Designing a minibinder for a Streptomyces DUF3168 protein

The target surface in question is a patch of short helical segments flanked by loops, with many acidic side chains and a scattering of prolines and aromatic rings. It belongs to a DUF3168 domain-containing protein from Streptomyces, and the binder is a helical minibinder of 93 residues. All structures and binding effects here are computed, and none is measured.

Target sequence: MADLYALELALTLDASTPEPVLALIRDHMEPYAEDGEADSDGDEWVPPPFKVLAERGPAYRVGGECTAVLTRTPVGWTLTARQEIHAENLPDAEHFLEALTPHLPTPEAPLGTLRFYEDPAPQPITADASGAVRLEW

Starting binder: NESYYMRQALKVQSEAREALRRGADEEQLREIAQQLLEAFRRAIDAILGEDADEGDEFRAYRLYYYLREIYQRIMGKDDEGFREFKAWFRSLQ

Structure prediction before any mutation:
């Protein structure tokens, strides 16, 4: 049985958030179309990047509906999302969130929650003082 | 069990990333690097059982890629331990 997690994001980004970061968020919202590529050394297949925010429609196991919305607000941006993520893709989700932490209104501002599909309660997602994010597995 | 080995591999990877961020000493990094090889080998073996399909092969390849990235940050691109792991992984294909 594959291990599935509900990732729920509810975070705010500063108005000063650079366009490359916003583009990164939008890129994660679009399904990838590539099958993968050889790396620059030429002899290994490189899997396509996991798109953390690309799922839509009813979740398979974690309940609810998969969505992702990035909205401009008077004070910056709001990112809200619900995603069903396989365990092996959690490192990509962690890395994605770490790109956002420099742009939170405060270092300890909440990011969202993570819930293993068999667990009754979600766990909060936080960043440490260096901006690192560790998703609990 | 696949779930157990997957969780162990991801846990060791997270610990390795934290150790690099905090500037752990060379001995600690070498120890974690060996733990990475062991944990990812077991996770990949669990995924690629006798009934593995194309989806399982893709998942295993993604784990191999994660291992390559973190291990080489610790030990460098030309490390003997990774070359042995790569040869092992290719033998499963």
């Amino acid at each position: 049985m594959a291990d599935l997690y509900a990732l729920e994001l509810a975070l705010t980004l500063d108005a000063s958030t650079p366009e490359p970061v916003l583009a990164l968020i939008r890129d994660h919202m679009e399904p990838y179309a590539e099958d993968g590529e050889a790396d620059s050394d030429g002899d290994e297949w490189v899997p396509p990047p996991f798109k953390v925010l690309a799922e839509r429609g009813p979740a398979y196991r974690v309940g609810g509906e998969c969505t992702a919305v990035l909205t401009r607000t008077p004070v910056g941006w709001t990112l809200t999302a619900r995603q069903e993520i396989h365990a092996e893709n959690l490192p990509d989700a962690e890395h994605f969130l770490e790109a956002l932490t420099p742009h939170l209104p405060t270092p300890e501002a909440p990011l969202g929650t993570l819930r293993f599909y068999e667990d009754p309660a979600p766990q909060p997602i936080t960043a440490d003082a260096s901006g690192a994010v560790r998703l609990e597995w | 069990n696949e779930s157990y080995y997957m969780r162990q591999a991801l846990k060791v990877q997270s610990e390795a990333r934290e150790a690099l961020r905090r500037g752990a000493d060379e001995e600690q990094l070498r120890e974690i690097a060996q733990q990475l090889l062991e944990a990812f080998r077991r996770a990949i073996d669990a995924i690629l059982g006798e009934d593995a399909d194309e989806g399982d092969e893709f998942r295993a390849y993604r784990l191999y890629y994660y291992l390559r990235e973190i291990y080489q940050r610790i030990m460098g691109k030309d490390d003997e331990g990774f070359r042995e792991f790569k040869a092992w992984f290719r033998s499963l294909q």

Each variant makes one or more swaps in the binder and is compared with the baseline, the best design so far. The first baseline is the starting binder, whose position on the target cannot be modelled with confidence.

What's the binding outcome of R59P/R62E/Y66S?

Prediction: A reduction. These swaps in the binder's third helix remove positive charge and an aromatic ring and add a proline, which tends to disrupt helices. Neither design docks reliably, so contacts cannot explain the drop.

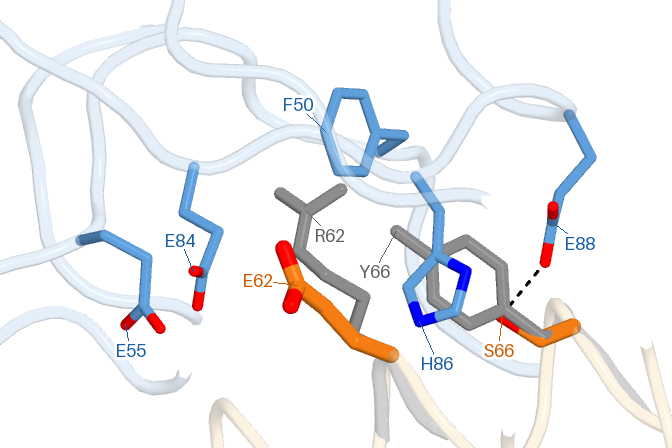
R62E and Y66S near target Phe50, Glu84, His86 and Glu88, with the old binder laid onto the new pose, old side chains in gray, new ones in orange and target residues in blue. Dashes in these pictures mark polar contacts in a single prediction; some don't hold up in repeat predictions, and the text doesn't count them.

Does E15V/Y61V/K86N tend to improve or spoil binding?

Prediction: It tends to spoil it. Valine, a relatively poor helix former, enters the binder's first and third helices, and the fourth loses a positive charge. The placement stays uncertain, and so does the cause.

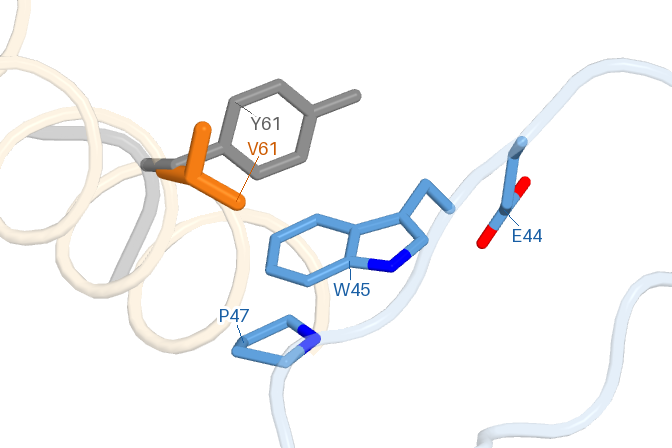
Y61V with target Glu44, Trp45 and Pro47.

Does S3L/E15K/K77R make this a weaker binder?

Prediction: Yes, weaker. The binder's first helix gains a hydrophobic side chain and a charge reversal, while a loop trades lysine for arginine. Again there are no dependable contacts to interpret.

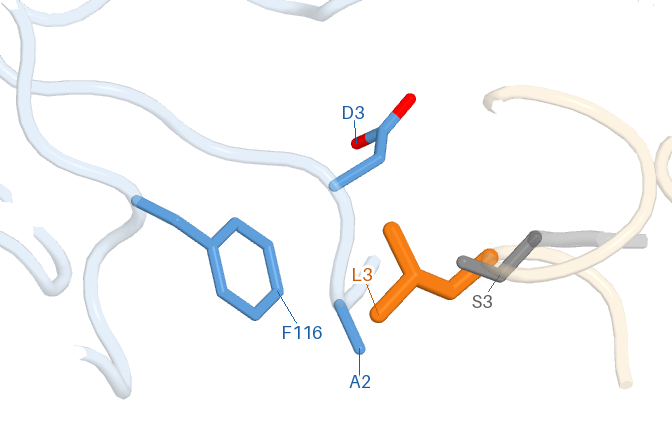
S3L with target Ala2, Asp3 and Phe116.

What's the binding outcome of R68E?

Prediction: A reduction. A positive side chain on the binder's third helix becomes negative. That may suit an acidic target poorly, though neither design is placed well enough to show it.

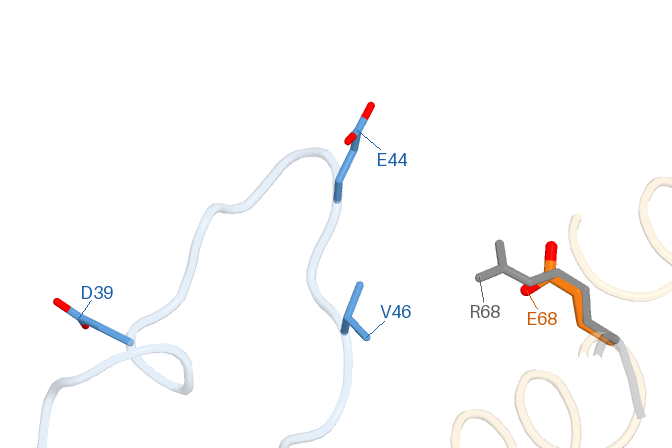
R68E with target Asp39, Glu44 and Val46.

Does M6D/F58G tend to improve or spoil binding?

Prediction: It tends to spoil it. The binder gives up hydrophobic side chains in its first and third helices for residues less favorable to a helix. With the docking unresolved, neither swap can be singled out.

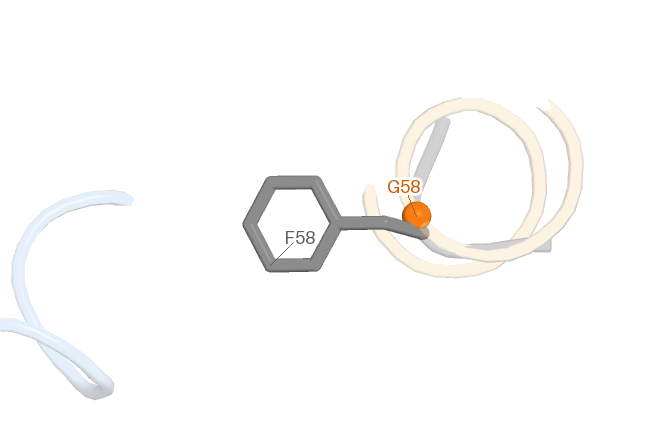
F58G, with the old binder laid onto the new pose and no target residue close enough to draw.

Does Y61L/R62M/R68Q weaken binding?

Prediction: Yes, it weakens it. The binder's third helix loses an aromatic ring and two positive charges. No trustworthy interface emerges to explain the result, and the starting binder remains the baseline.

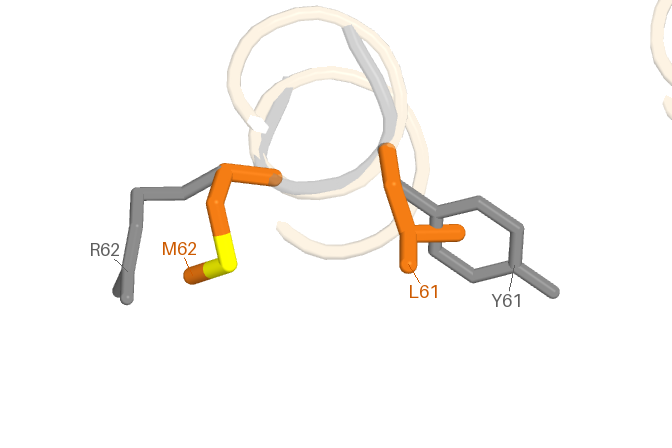
R62M and Y61L, with the old binder laid onto the new pose and no target residue close enough to draw.

What's the binding outcome of E18R/R68K?

Prediction: An improvement, and this becomes the baseline. The binder now settles into a definite position. Its Lys68, on the third helix, forms a salt bridge with Glu44 in the target's acidic loop. Its Arg18, on the first helix, lies against target Ala132 and Arg134, despite sharing the latter's charge. A more positive binder plausibly suits this target, but the credit cannot be divided between the swaps.

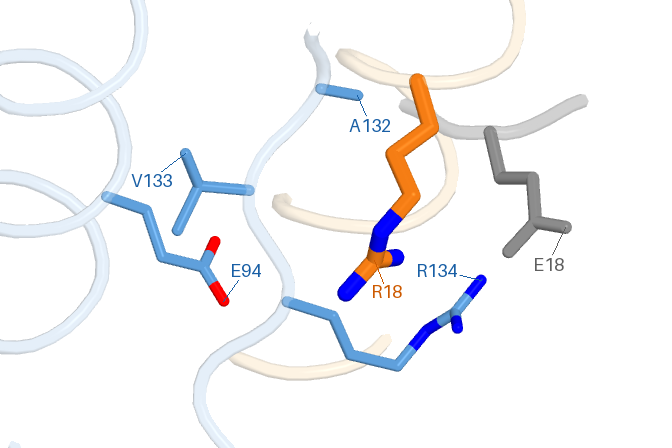
E18R with target Glu94, Ala132, Val133 and Arg134.

Does F58E/Y65G/K86R tend to improve or spoil binding?

Prediction: It tends to spoil it, and the docking becomes uncertain again. In the baseline, binder Phe58 rests on target Trp45 and Pro48, and binder Tyr65 on target Val46 and Pro47. Binder Lys86, on the fourth helix, pairs with target Asp43 and Glu44. Putting a charge in place of Phe58 beside nonpolar rings may be costly, but any of the swaps could contribute.

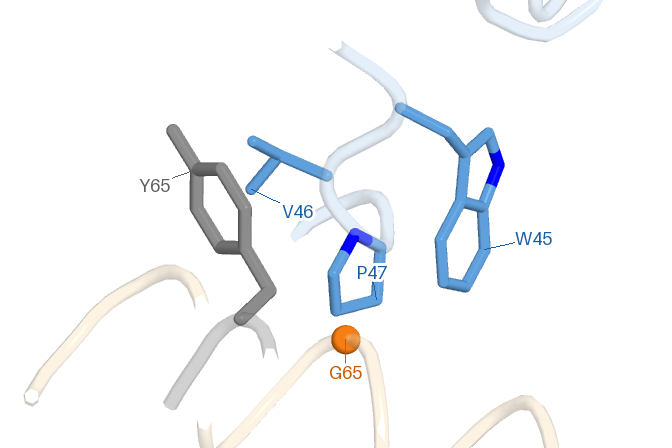
Y65G with target Trp45, Val46 and Pro47.

Does S3G/Y64M make this a weaker binder?

Prediction: Yes, far weaker, with no reliable placement left. In the baseline, binder Ser3 hydrogen-bonds to target Asp3, while binder Tyr64 lies against target Glu44 and hydrogen-bonds to it. Both swaps remove a hydroxyl group, so lost bonds to acidic side chains are a plausible cause.

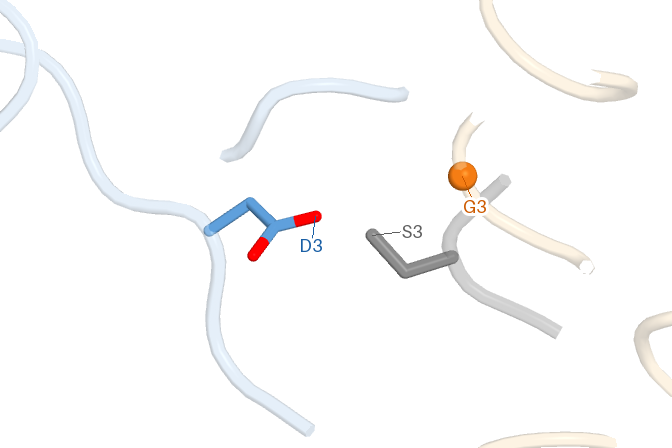
S3G with target Asp3.

What's the binding outcome of R17V/Y61I?

Prediction: A large reduction, and the binder loses its defined position. Binder Arg17 in the baseline forms a salt bridge with target Glu94, hydrogen-bonds to the backbone of target Pro91 and touches target His95. Short, uncharged valine cannot supply those polar links. Binder Tyr61, which contacts target Trp45 and Pro47, changes too, so the arginine's importance is only an inference.

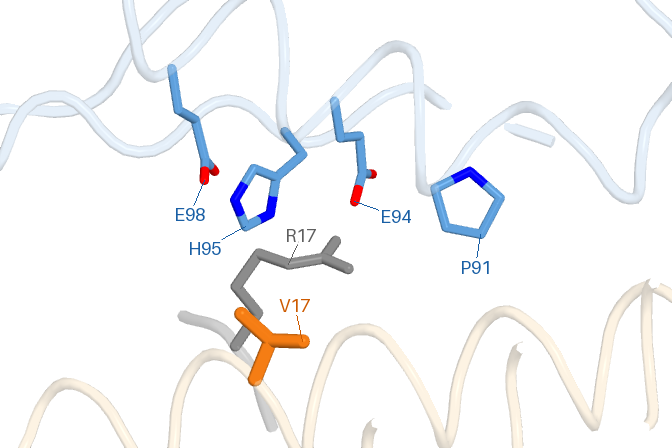
R17V with target Pro91, Glu94, His95 and Glu98.

Does K11H/Y61F tend to improve or spoil binding?

Prediction: It tends to spoil it, leaving the placement in doubt. In the baseline, binder Lys11 lies along target Trp137, and binder Tyr61 hydrogen-bonds to the backbone of target Trp45. Histidine is shorter than lysine and mostly neutral, and phenylalanine lacks the hydroxyl. Which difference matters is unresolved.

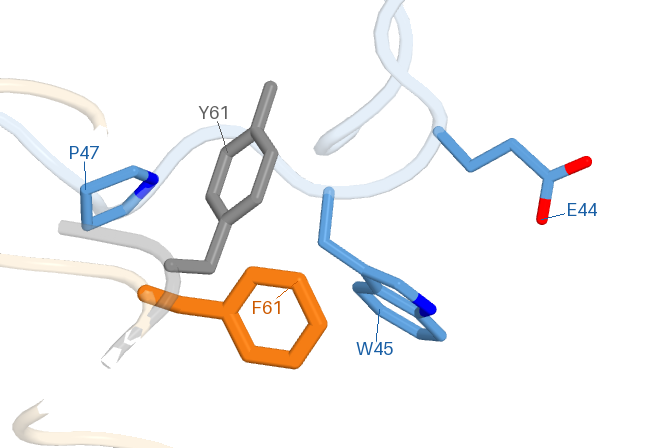
Y61F with target Glu44, Trp45 and Pro47.

Does M6L weaken binding?

Prediction: No, binding is about unchanged, and the baseline stays. Leucine at binder position 6 touches target Glu88 as methionine does, suggesting that either nonpolar side chain fits. Binder Arg21 loses a contact with target Ser130 at little apparent cost.

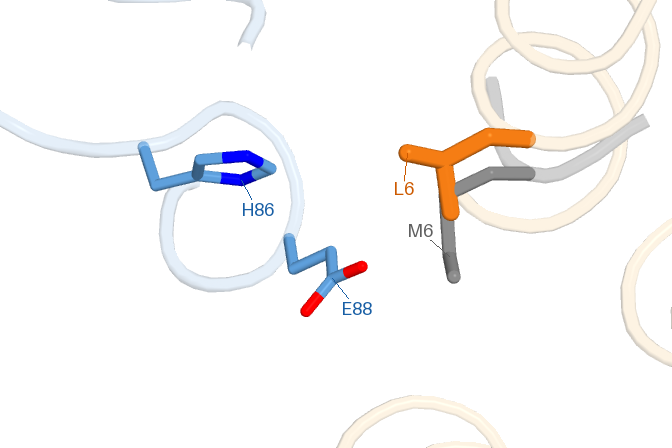
M6L with target His86 and Glu88.

What's the binding outcome of R62K?

Prediction: An improvement, and the swap is carried forward. Binder Lys62 keeps the arginine's hydrogen bond to target Asn89 and salt bridge with target Asp92, so its own contacts do not explain the gain. Elsewhere, binder Tyr66 gains a hydrogen bond to the backbone of target Glu88 and binder Lys68 pairs with target Asp41, while binder Arg7 loses its salt bridge with target Asp3. The slimmer lysine may let the third helix seat better.

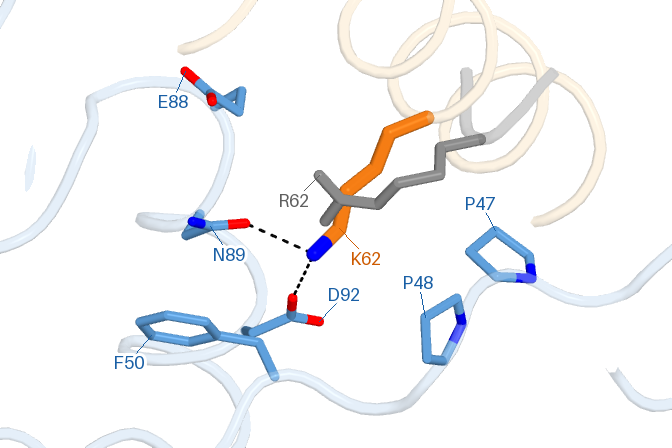
R62K with target Pro47, Glu88, Asn89 and Asp92.

Does F58L/K68R tend to improve or spoil binding?

Prediction: It tends to spoil it. Binder Leu58 still touches target Trp45 but misses Pro48, which phenylalanine reaches. Binder Arg68 keeps the salt bridge with target Glu44 but loses the one with Asp41. The links from binder Lys62 to target Asn89 and from binder Arg18 to target Asp128 also go. These conservative swaps together seem to loosen the fit.

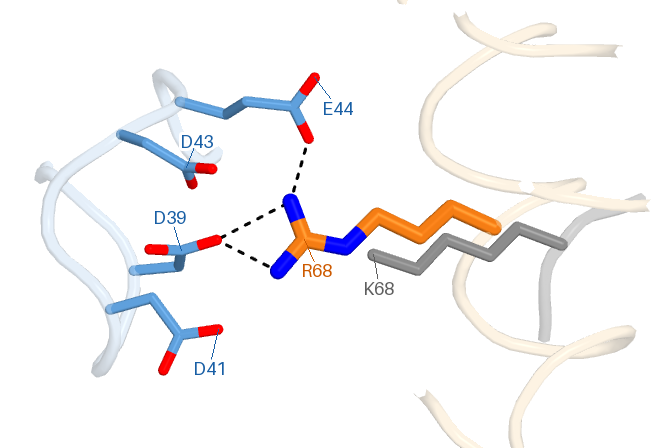
K68R with target Asp39, Asp41, Asp43 and Glu44.

Does D45A/Y61S/Y65G make this a weaker binder?

Prediction: No, a stronger one, and it becomes the baseline. Binder position 45, on the second helix, has no lasting target contact before or after. Binder Ser61 still touches target Trp45 and Pro47 without the tyrosine's backbone hydrogen bond, and binder Gly65 only grazes target Val46. Binder Phe58 now meets target Pro47 instead of Pro48, binder Lys62 also reaches Pro47, and binder Tyr64 hydrogen-bonds to target Asp43.

Removing two bulky rings may let this loop nestle against the third helix, though no swap is isolated. Y65G also appears in an earlier losing variant, a reminder that a combined result is no verdict on each part.

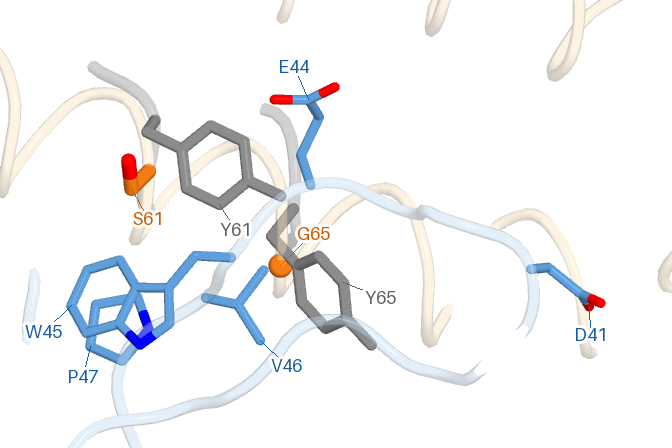
Y61S and Y65G with target Glu44, Trp45, Val46 and Pro47.

What's the binding outcome of R18I?

Prediction: An improvement, and the swap is kept. Binder Ile18 retains the contact with target Arg134 without placing a positive charge beside it, which probably relieves repulsion. Along the same helix, binder Arg7 and Lys11 gain contacts with target Glu136, while binder Arg7 and Leu10 lose theirs with target Trp137. Arginine's arrival at position 18 in an improved variant evidently does not make it the best choice there.

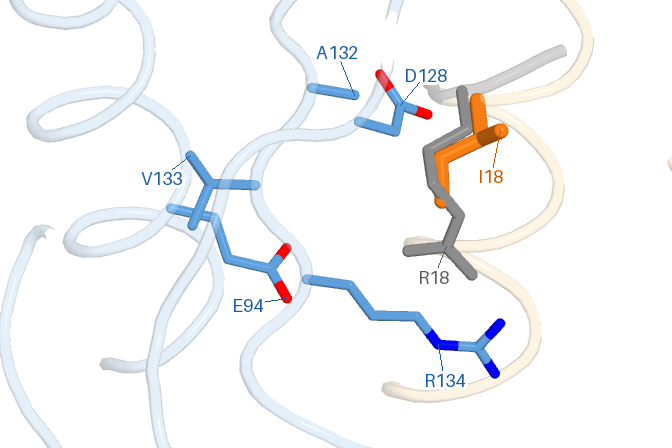
R18I with target Asp128, Ala132, Val133 and Arg134.

Does E2K/S14Q/F58Y tend to improve or spoil binding?

Prediction: It tends to improve it, giving a new baseline. Binder Gln14 keeps serine's hydrogen bond to target Glu94, and its longer reach adds bonds to target Arg134 and the Leu135 backbone. Binder Tyr58 leaves target Trp45, stays on Pro47, touches Glu88 and hydrogen-bonds to Asn89. Binder Lys2 only brushes target Met1. The new hydrogen bonds plausibly outweigh the first helix's lost contacts with target Glu136, though each swap's share is unknown.

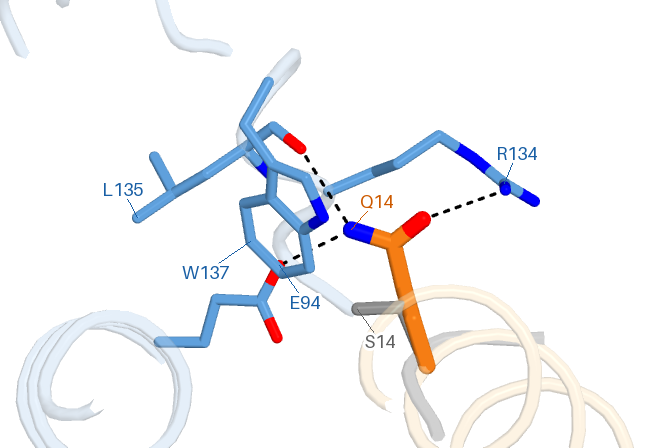
S14Q with target Glu94, Arg134, Leu135 and Trp137.

Does I18R/Y58F weaken binding?

Prediction: Yes, it weakens it. Binder Arg18 again puts like charges together at target Arg134. Binder Phe58 keeps target Pro47 but loses the contact with Glu88 and the hydrogen bond to Asn89. Binder Arg17 also loses contacts with target Glu98 and Val133. This agrees with the earlier preference for isoleucine and suggests, without isolating it, a role for the tyrosine hydroxyl.

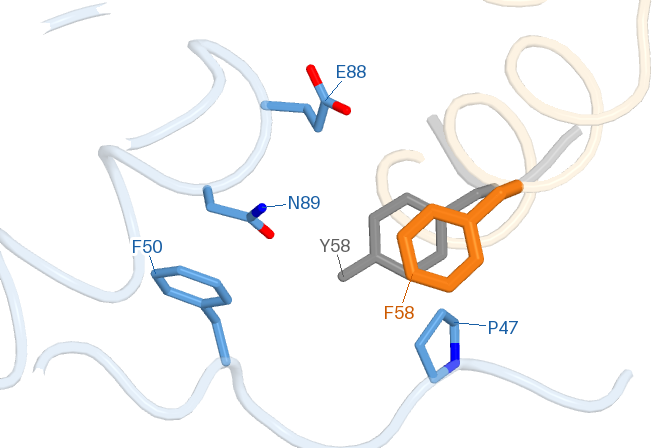
Y58F with target Pro47, Phe50, Glu88 and Asn89.

The best design overall carries E2K/S14Q/E18I/D45A/F58Y/Y61S/R62K/Y65G/R68K relative to the start. It is predicted to bind far better, with a confidently modelled interface.

Final binder: NKSYYMRQALKVQQEARIALRRGADEEQLREIAQQLLEAFRRAIAAILGEDADEGDEYRASKLYGYLKEIYQRIMGKDDEGFREFKAWFRSLQ

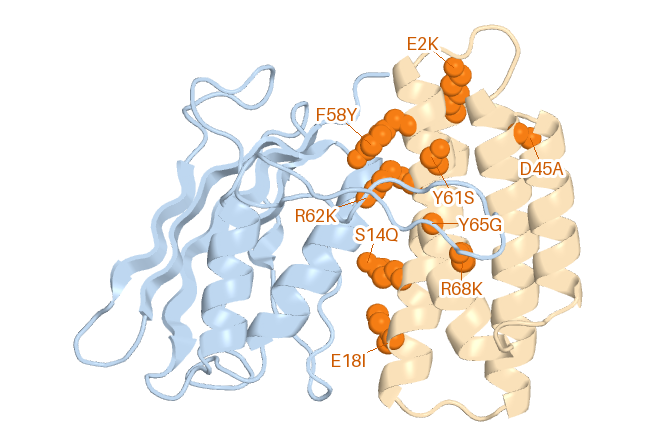
The whole final complex, with the target in pale blue, the binder in pale orange and side chains that differ from the start as orange spheres.

What does this target want from a binder? On the binder's first helix, the predictions favor positive Arg17 and Arg21 facing target Glu94 and Glu98, a long hydrogen-bonding glutamine at 14, and nonpolar isoleucine at 18 beside target Arg134. Binder Arg7, Leu10 and Lys11 cover target Trp137, and position 6 accepts methionine or leucine.

On the binder's third helix, they favor tyrosine at 58 to span target Pro47 and Asn89, lysine at 62 for target Asn89 and Asp92, and small residues at 61 and 65, a pair supported only in combination. Binder Arg59 and Tyr66 engage target Glu88 and Asp92, respectively. The target's acidic loop, from Asp39 to Glu44, is met by binder Tyr64 and Lys68, with help from Phe89 and Arg90 on the fourth helix.

The predictions argue against a positive charge beside target Arg134 and against an acid at binder position 68. More tentatively, since the evidence comes from combined swaps, they discourage replacing binder Arg17 or Tyr64 with nonpolar residues or giving up the aromatic ring at 58.